Minibinder edits against a trafficking protein particle complex subunit

Target, trafficking protein particle complex subunit: MSRQSNRATDSKKMNSELFTLTYGALVTQLCKDYENDEEVNKQLDKMGYNIGVRLIEDFLARSSVGRCHDFRETADVIAKIAFKMYLGITPSVTNWSPAGDEFSLILESNPLVDFVELPDNHSNLVYSNLLCGVLRGALEMVQMAVDVRFTQDTLRGDNVTEIRMKFIKRIEENLPAGDE

Starting binder: SRSERLIRIFVRLMDTDSIRDYADPLEELRDLIKDDKDFGFTRLSAEKFIEIIDRLADEVKDLLEEEERR

Predicted complex (target, then binder):
């Protein structure tokens, strides 16, 4: 099914292109609206957080993934299921810290940046920072407080794109109204 | 604001499993960008962006018409 006719593949590609271009329009607009790259990065993270809080319910419903019991299982679910479901990529999980509380996602490709070339005057812009917010927001809803940062970015000339995730603490369970 | 509208469209496109639900966000997106010539960081022009939007809108229209014939 997933390797069906050119018609199905063409529709999926066009949806991806629309998604990428809409994101580009958003980043461009934020750069016009805010004074500097650091403020744009904050807005992308904030917007991503709000998305992630809502997205986790959709993810759990569509993936049938049960509750992850530790950070290593969480890393695998993120890389092998979540990124594949929403972005069509499967990052590598690597560079675990000795304590097991940090790891890297290595992205060989990032569909959000397919058409993107950053000028030199935006050297502090984290173009895909929305993803960091989404991960943080989604994980908070499953009682994981995490830090999420891009540590390498091919848009800025690095050899790979790397997201670093660090487990901060487990949040006490507090069921939102309406879940029941 | 214009950025708030764009993020709402982005979320609707991300949440949408059915191409039939693309009709409204595509029309709104087209309206938002129709007067823009510059998306800053992309290698594609506003004209190309509109072309992609219009092709998807046509696909949505065709699918909705096919469903009505059933």
């Amino acid at each position: 099914m997933s390797r069906q006719s050119n018609r199905a593949t063409d529709s999926k590609k066009m949806n991806s292109e629309l998604f990428t271009l809409t994101y580009g329009a958003l980043v461009t607009q934020l750069c016009k609206d805010y004074e500097n790259d650091e403020e744009v990065n904050k807005q992308l993270d904030k917007m991503g957080y709000n998305i992630g809080v809502r997205l986790i319910e959709d993810f759990l419903a569509r993936s049938s993934v049960g509750r992850c019991h530790d950070f290593r299982e969480t890393a695998d679910v993120i890389a092998k299921i979540a990124f594949k479901m929403y972005l069509g990529i499967t990052p590598s999980v690597t560079n675990w810290s000795p304590a097991g509380d940090e790891f890297s996602l290595i992205l060989e490709s990032n569909p959000l940046v397919d058409f993107v070339e950053l000028p030199d005057n935006h050297s502090n812009l984290v173009y895909s920072n929305l993803l960091c917010g989404v991960l943080r927001g989604a994980l908070e809803m499953v009682q994981m407080a995490v830090d999420v940062r891009f540590t390498q970015d091919t848009l800025r000339g690095d050899n790979v794109t790397e997201i670093r995730m660090k487990f901060i603490k487990r949040i006490e369970e507090n069921l939102p109204a309406g879940d029941e | 604001s214009r950025s708030e509208r764009l993020i709402r469209i982005f979320v609707r496109l991300m949440d949408t499993d059915s191409i039939r639900d693309y009709a409204d966000p595509l029309e709104e997106l087209r309206d938002l960008i129709k007067d823009d010539k510059d998306f800053g960081f992309t290698r594609l022009s506003a004209e190309k962006f509109i072309e992609i939007i219009d092709r998807l809108a046509d696909e949505v229209k065709d699918l909705l018409e096919e469903e009505e014939r059933r």

All structures and outcomes here are computed predictions, not laboratory measurements.

1. Is R2S/R43W predicted to strengthen the binder's hold on the target? Prediction: No, binding gets much weaker. In the starting design, binder Arg2 hydrogen-bonds to target Gln29, while Arg43, in a binder loop, forms a salt bridge with target Glu117 and hydrogen-bonds to the backbone of Asp114 and Phe115. Losing these arginines may cost polar contacts, but the variant cannot be placed reliably enough to tell.

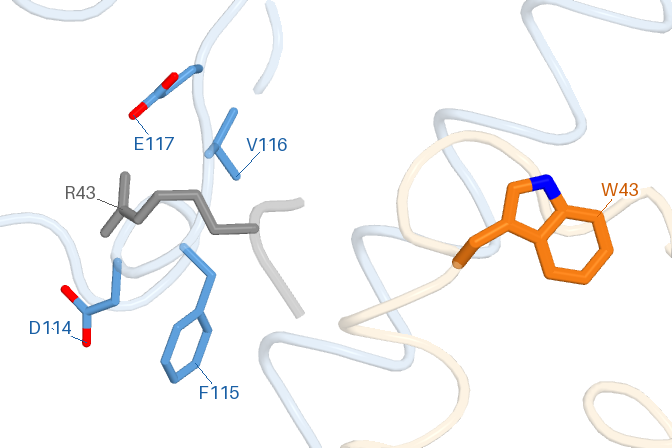
R43W, overlaid on the earlier pose, near target Asp114 to Glu117, with the old side chain gray, the new one orange and target residues blue. Here and below, any dashes link polar atoms that lie close in one sampled model; the discussion ignores those that don't recur across predictions.

2. What is the expected binding consequence of L6M/R43K? Prediction: Decline. Leu6, in the binder's first helix, rests against target Ala25, Leu26 and Gln29. Methionine stays hydrophobic and lysine stays positive, so shape or hydrogen bonding may matter here, although the new contacts are uncertain.

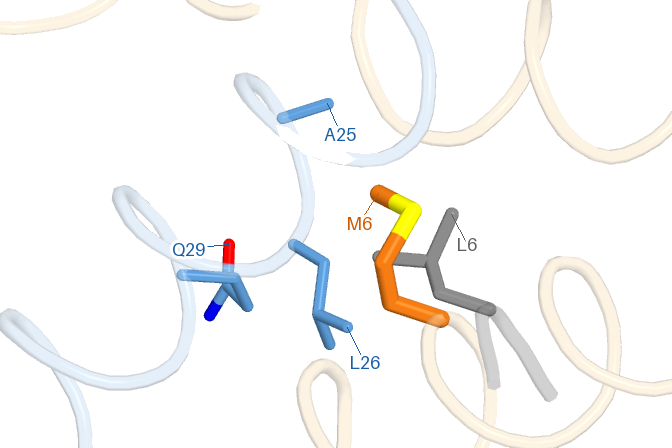
L6M beside target Ala25, Leu26 and Gln29.

3. In which direction, if any, does F49H/I52F move modelled binding? Prediction: Downward, binding deteriorates. In the binder's third helix, Phe49 lies against target Leu21, and Ile52 only grazes target Met14, Glu17 and Leu21. A more polar histidine or a bulkier phenylalanine may fit poorly, but there is no dependable structure to check either idea.

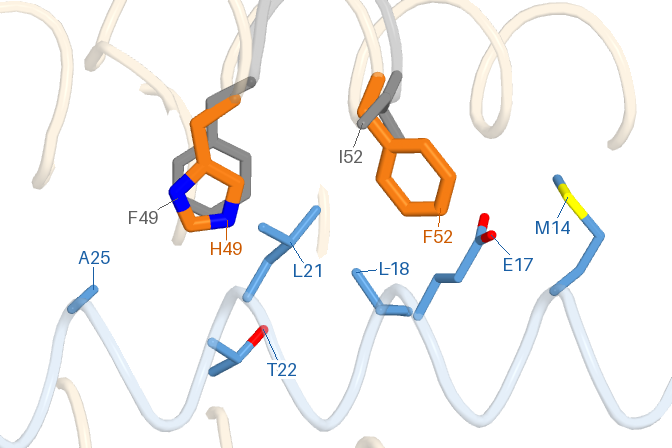
F49H/I52F near target Met14, Glu17, Leu18 and Leu21.

4. Does L13K/M14L tighten the computed grip on the target? Prediction: No, binding gets weaker. In the first helix, binder Leu13 covers target Leu18, and binder Met14 reaches target Phe19 and Leu55. A charge may be unwelcome on this hydrophobic surface, or leucine may lack methionine's reach. The variant's placement is too uncertain to say.

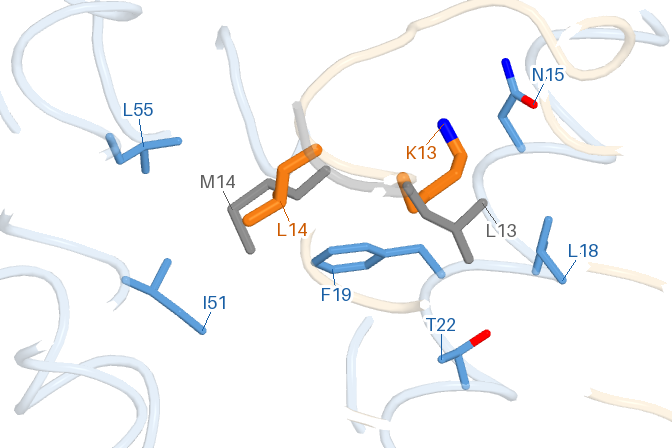
L13K/M14L near target Leu18, Phe19 and Leu55.

5. What verdict describes the predicted effect of R2W/R43M on binding? Prediction: Decline, and a large one. As in variant 1, the binder loses the side chains that hydrogen-bond to target Gln29 and pair with Glu117, and no trustworthy arrangement emerges. Both variants change both positions, so neither position can take the blame alone.

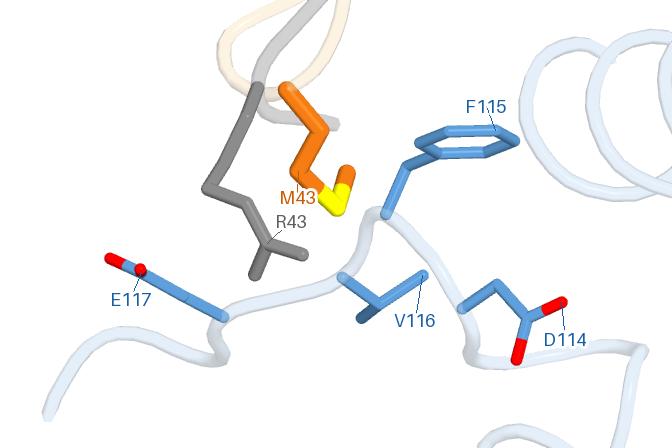
R43M, overlaid on the earlier pose, near target Asp114 to Glu117.

6. Which way, if at all, does R43K/F49L shift expected binding? Prediction: Downward, binding weakens. Binder Lys43 keeps the backbone hydrogen bond to target Phe115 but lacks arginine's bond to Asp114 and salt bridge with Glu117. Binder Leu49 still meets target Leu21, although binder Leu44 no longer does. The lost polar contacts or the thinner packing could be responsible.

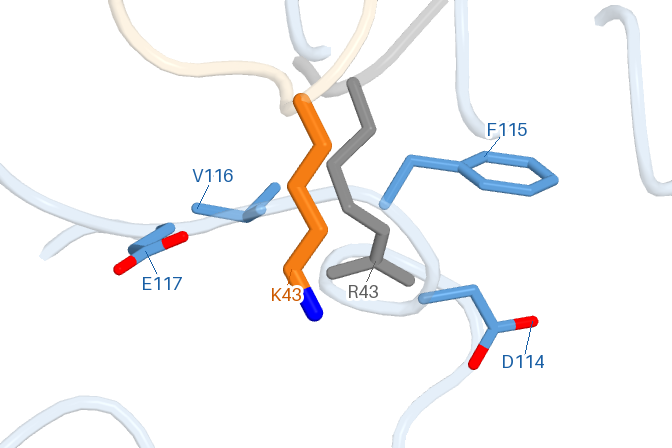
R43K beside target Asp114, Phe115 and Glu117.

7. Is F10P/D38K expected to make the binder hold on more firmly? Prediction: No, binding gets far weaker. Binder Phe10 sits among target Phe19, Thr22, Tyr23 and Leu130, whereas binder loop residue Asp38 only brushes target Thr28 and Lys32. The new contacts are unresolved. Proline plausibly disrupts the first helix and its packing, though the added lysine may contribute.

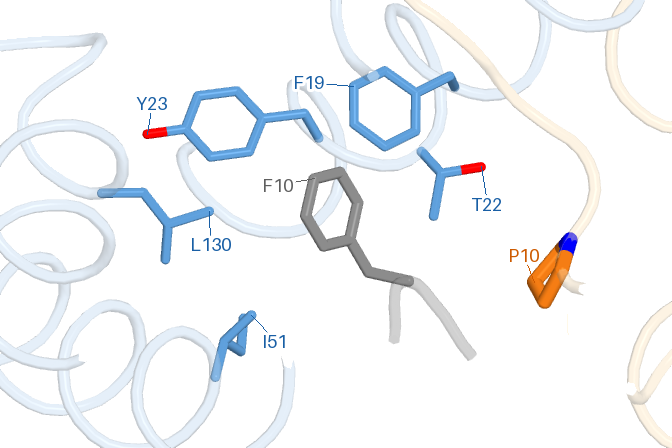
F10P, overlaid on the earlier pose, among target Phe19, Thr22, Tyr23 and Leu130.

8. What does F10Y/F41N mean for computed binding? Prediction: Decline, by a wide margin. Binder loop residue Phe41 contacts target Val27, Cys31, Leu118, Pro119, His122, Leu125 and Tyr127. Asparagine there and a hydroxyl at binder position 10 both bring polarity to largely hydrophobic sites. That is a possible cause, but the variant has no reliable bound structure.

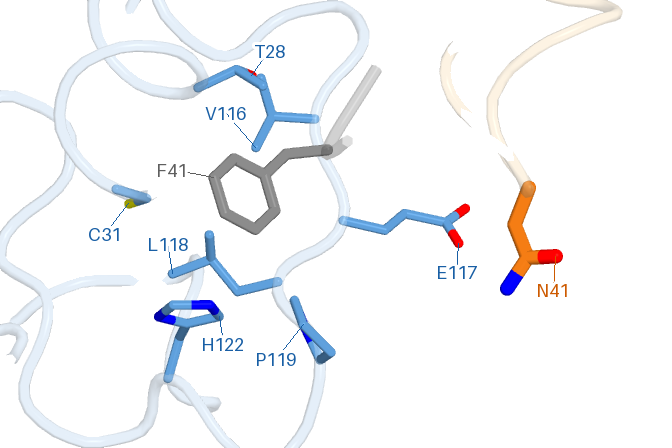
F41N near target Thr28, Cys31, Leu118, Pro119 and His122.

9. In which direction, if any, does F10W/R43Y take predicted binding? Prediction: No directional change. Binder Trp10 keeps phenylalanine's partners, adds target Ile51 and Leu112, and hydrogen-bonds to the Phe19 backbone. Binder Tyr43 retains the backbone bond to target Phe115 but gives up the Asp114 bond and Glu117 salt bridge. Gains and losses may cancel, and the starting design remains the running best.

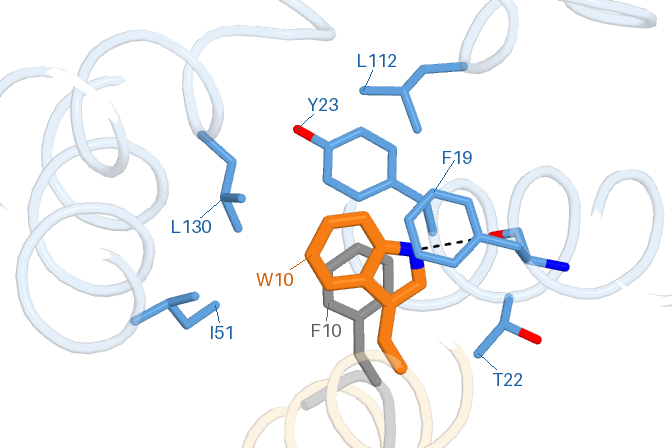
F10W among target Phe19, Tyr23, Ile51, Leu112 and Leu130.

10. Does R2K/F10L strengthen the modelled hold on the target? Prediction: Yes, it strengthens binding. Binder Lys2 touches target Gln29 without arginine's hydrogen bond. Binder Leu10 keeps target Phe19, Thr22 and Tyr23 and trades Leu130 for Leu26, while binder Leu13 gains target Phe19. A smaller hydrophobic side chain may let the helix settle better, though neither edit is tested alone. Both are carried forward in the new running best.

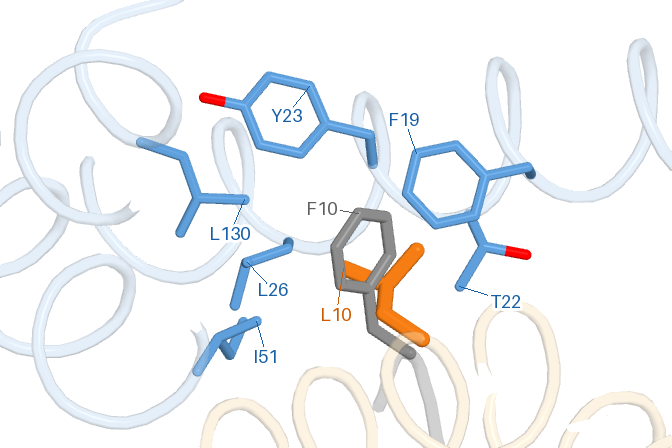
F10L among target Phe19, Thr22, Tyr23 and Leu26.

11. What verdict sums up the expected binding change from D15K/D17Q? Prediction: None. Binder Asp15, ending the first helix, and Asp17, in the following loop, form salt bridges with target Arg54 and Arg62, respectively. Binder Lys15 instead lies against target Asp58, and Gln17 against target Arg62. The bridges appear replaceable, and the running best is unchanged.

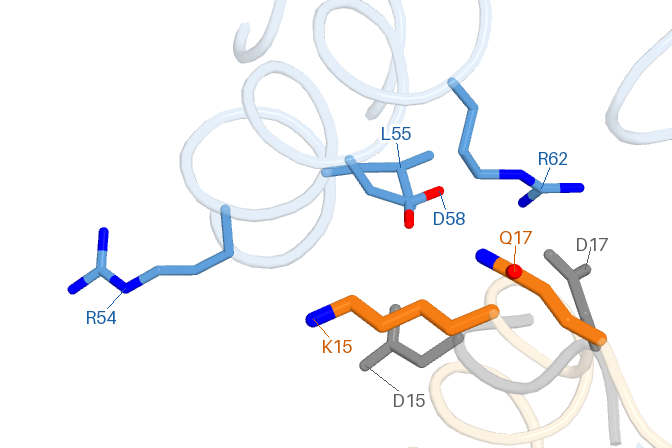
D15K/D17Q near target Arg54, Leu55, Asp58 and Arg62.

12. Which way, if at all, does computed binding move with V11E/F41V? Prediction: Upward, binding improves. Glu11, in the binder's first helix, preserves valine's contact with target Ile51 and adds a salt bridge to Arg54. Binder Val41 retains target Val27, Thr28 and His122 but loses phenylalanine's wider packing and backbone bond to Glu117. Binder Arg43 also loses its salt bridge. The new charge pair may outweigh these losses, but the edits' effects cannot be separated. Both join the running best.

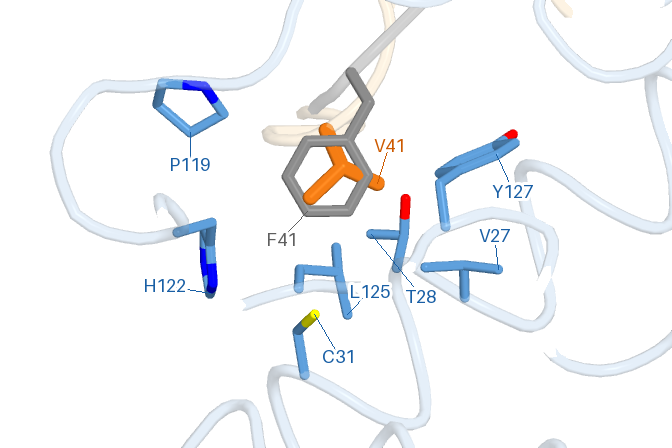
F41V near target Val27, Thr28, Cys31 and His122.

13. Is L26I/R43T predicted to give a stronger hold? Prediction: No, binding stays roughly where it was. In the binder's second helix, Ile26 meets target Leu18 as leucine does. Binder Thr43 keeps the backbone pairing with target Phe115 and hydrogen-bonds to that residue's backbone in place of Asp114's. These similar contacts may explain the tie, and neither edit is kept.

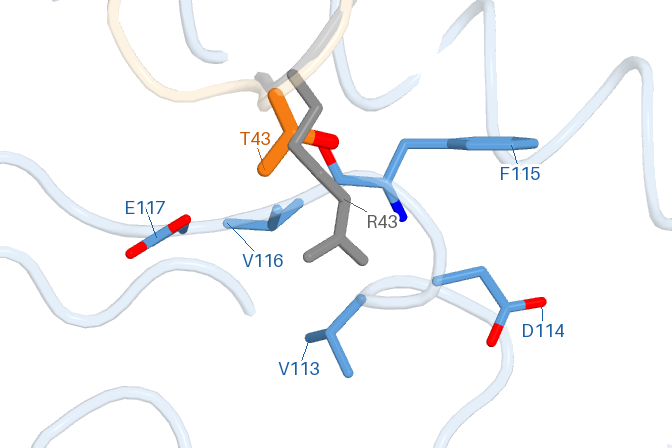
R43T beside target Val113 to Glu117.

14. What is the modelled binding consequence of D15K/Y22M? Prediction: Improvement, and a large one. In the running best, binder Asp15 sits near the like charge of target Asp58, whereas Lys15 rests against target Leu55 and Asp58. In the second helix, binder Met22 exchanges tyrosine's hydrogen bonds to target Ser11 and Asn15 for packing against target Met14, Asn15 and Leu18. Reduced repulsion and added hydrophobic contact may both help. D15K also appears in the neutral variant 11, but there it removes a salt bridge and has a different partner edit. Both edits enter the running best.

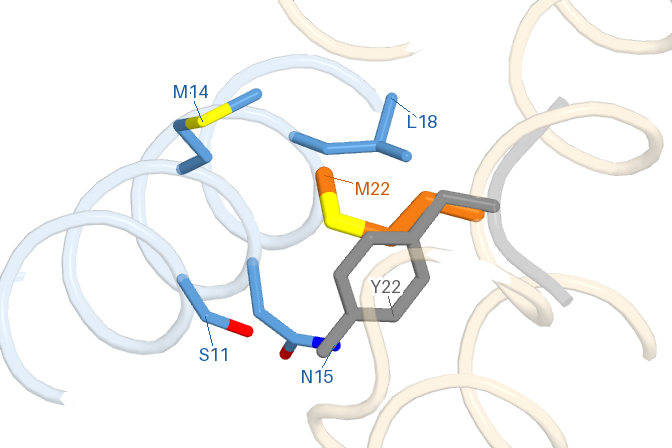
Y22M near target Ser11, Met14, Asn15 and Leu18.

15. In which direction, if any, does L26T/D36E shift expected binding? Prediction: Downward, binding deteriorates. In the binder loop, Glu36 forms a salt bridge with target Lys32, which aspartate hardly reaches. However, binder Thr26 only skims target Leu18, and binder Met22 loses that contact altogether. Uncovering this hydrophobic residue probably costs more than the charge pair returns, and neither edit is kept.

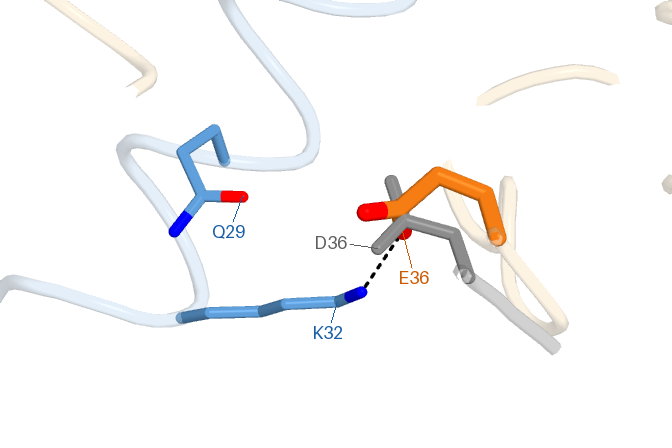
D36E beside target Gln29 and Lys32.

The overall best is variant 14, which carries R2K/F10L/V11E/D15K/Y22M/F41V. Its interface is modelled with confidence, and it is predicted to bind far better than the starting design.

Final binder: SKSERLIRILERLMKTDSIRDMADPLEELRDLIKDDKDFGVTRLSAEKFIEIIDRLADEVKDLLEEEERR

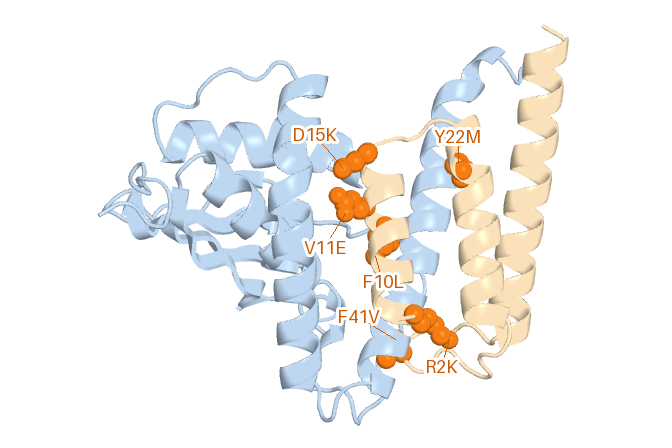
The whole final complex, with the target pale blue, the binder pale orange and side chains that differ from the start as orange spheres.

For this target, the predictions favor a hydrophobic binder face with complementary charges at its edge. Binder Leu10, Leu13 and Met14 gather around target Phe19, binder Met22 and Leu26 cover target Leu18, and binder Phe49 and Ile52 meet target Leu21. At the edge, the favored design puts an acid at binder position 11 near target Arg54 and a lysine at position 15 near target Asp58. In the binder loop, a small hydrophobic residue can suffice at position 41. Position 43 pairs with target Phe115 through its backbone, with arginine retained and tyrosine or threonine apparently tolerated.

The predictions disfavor variants that put proline in the first helix, place polar side chains at binder positions 13, 26, 41 or 49, or remove the positive charges at both 2 and 43. Because the edits come in pairs, each of these preferences is an inference. Together they favor keeping the hydrophobic surface covered and adding charge pairs around it.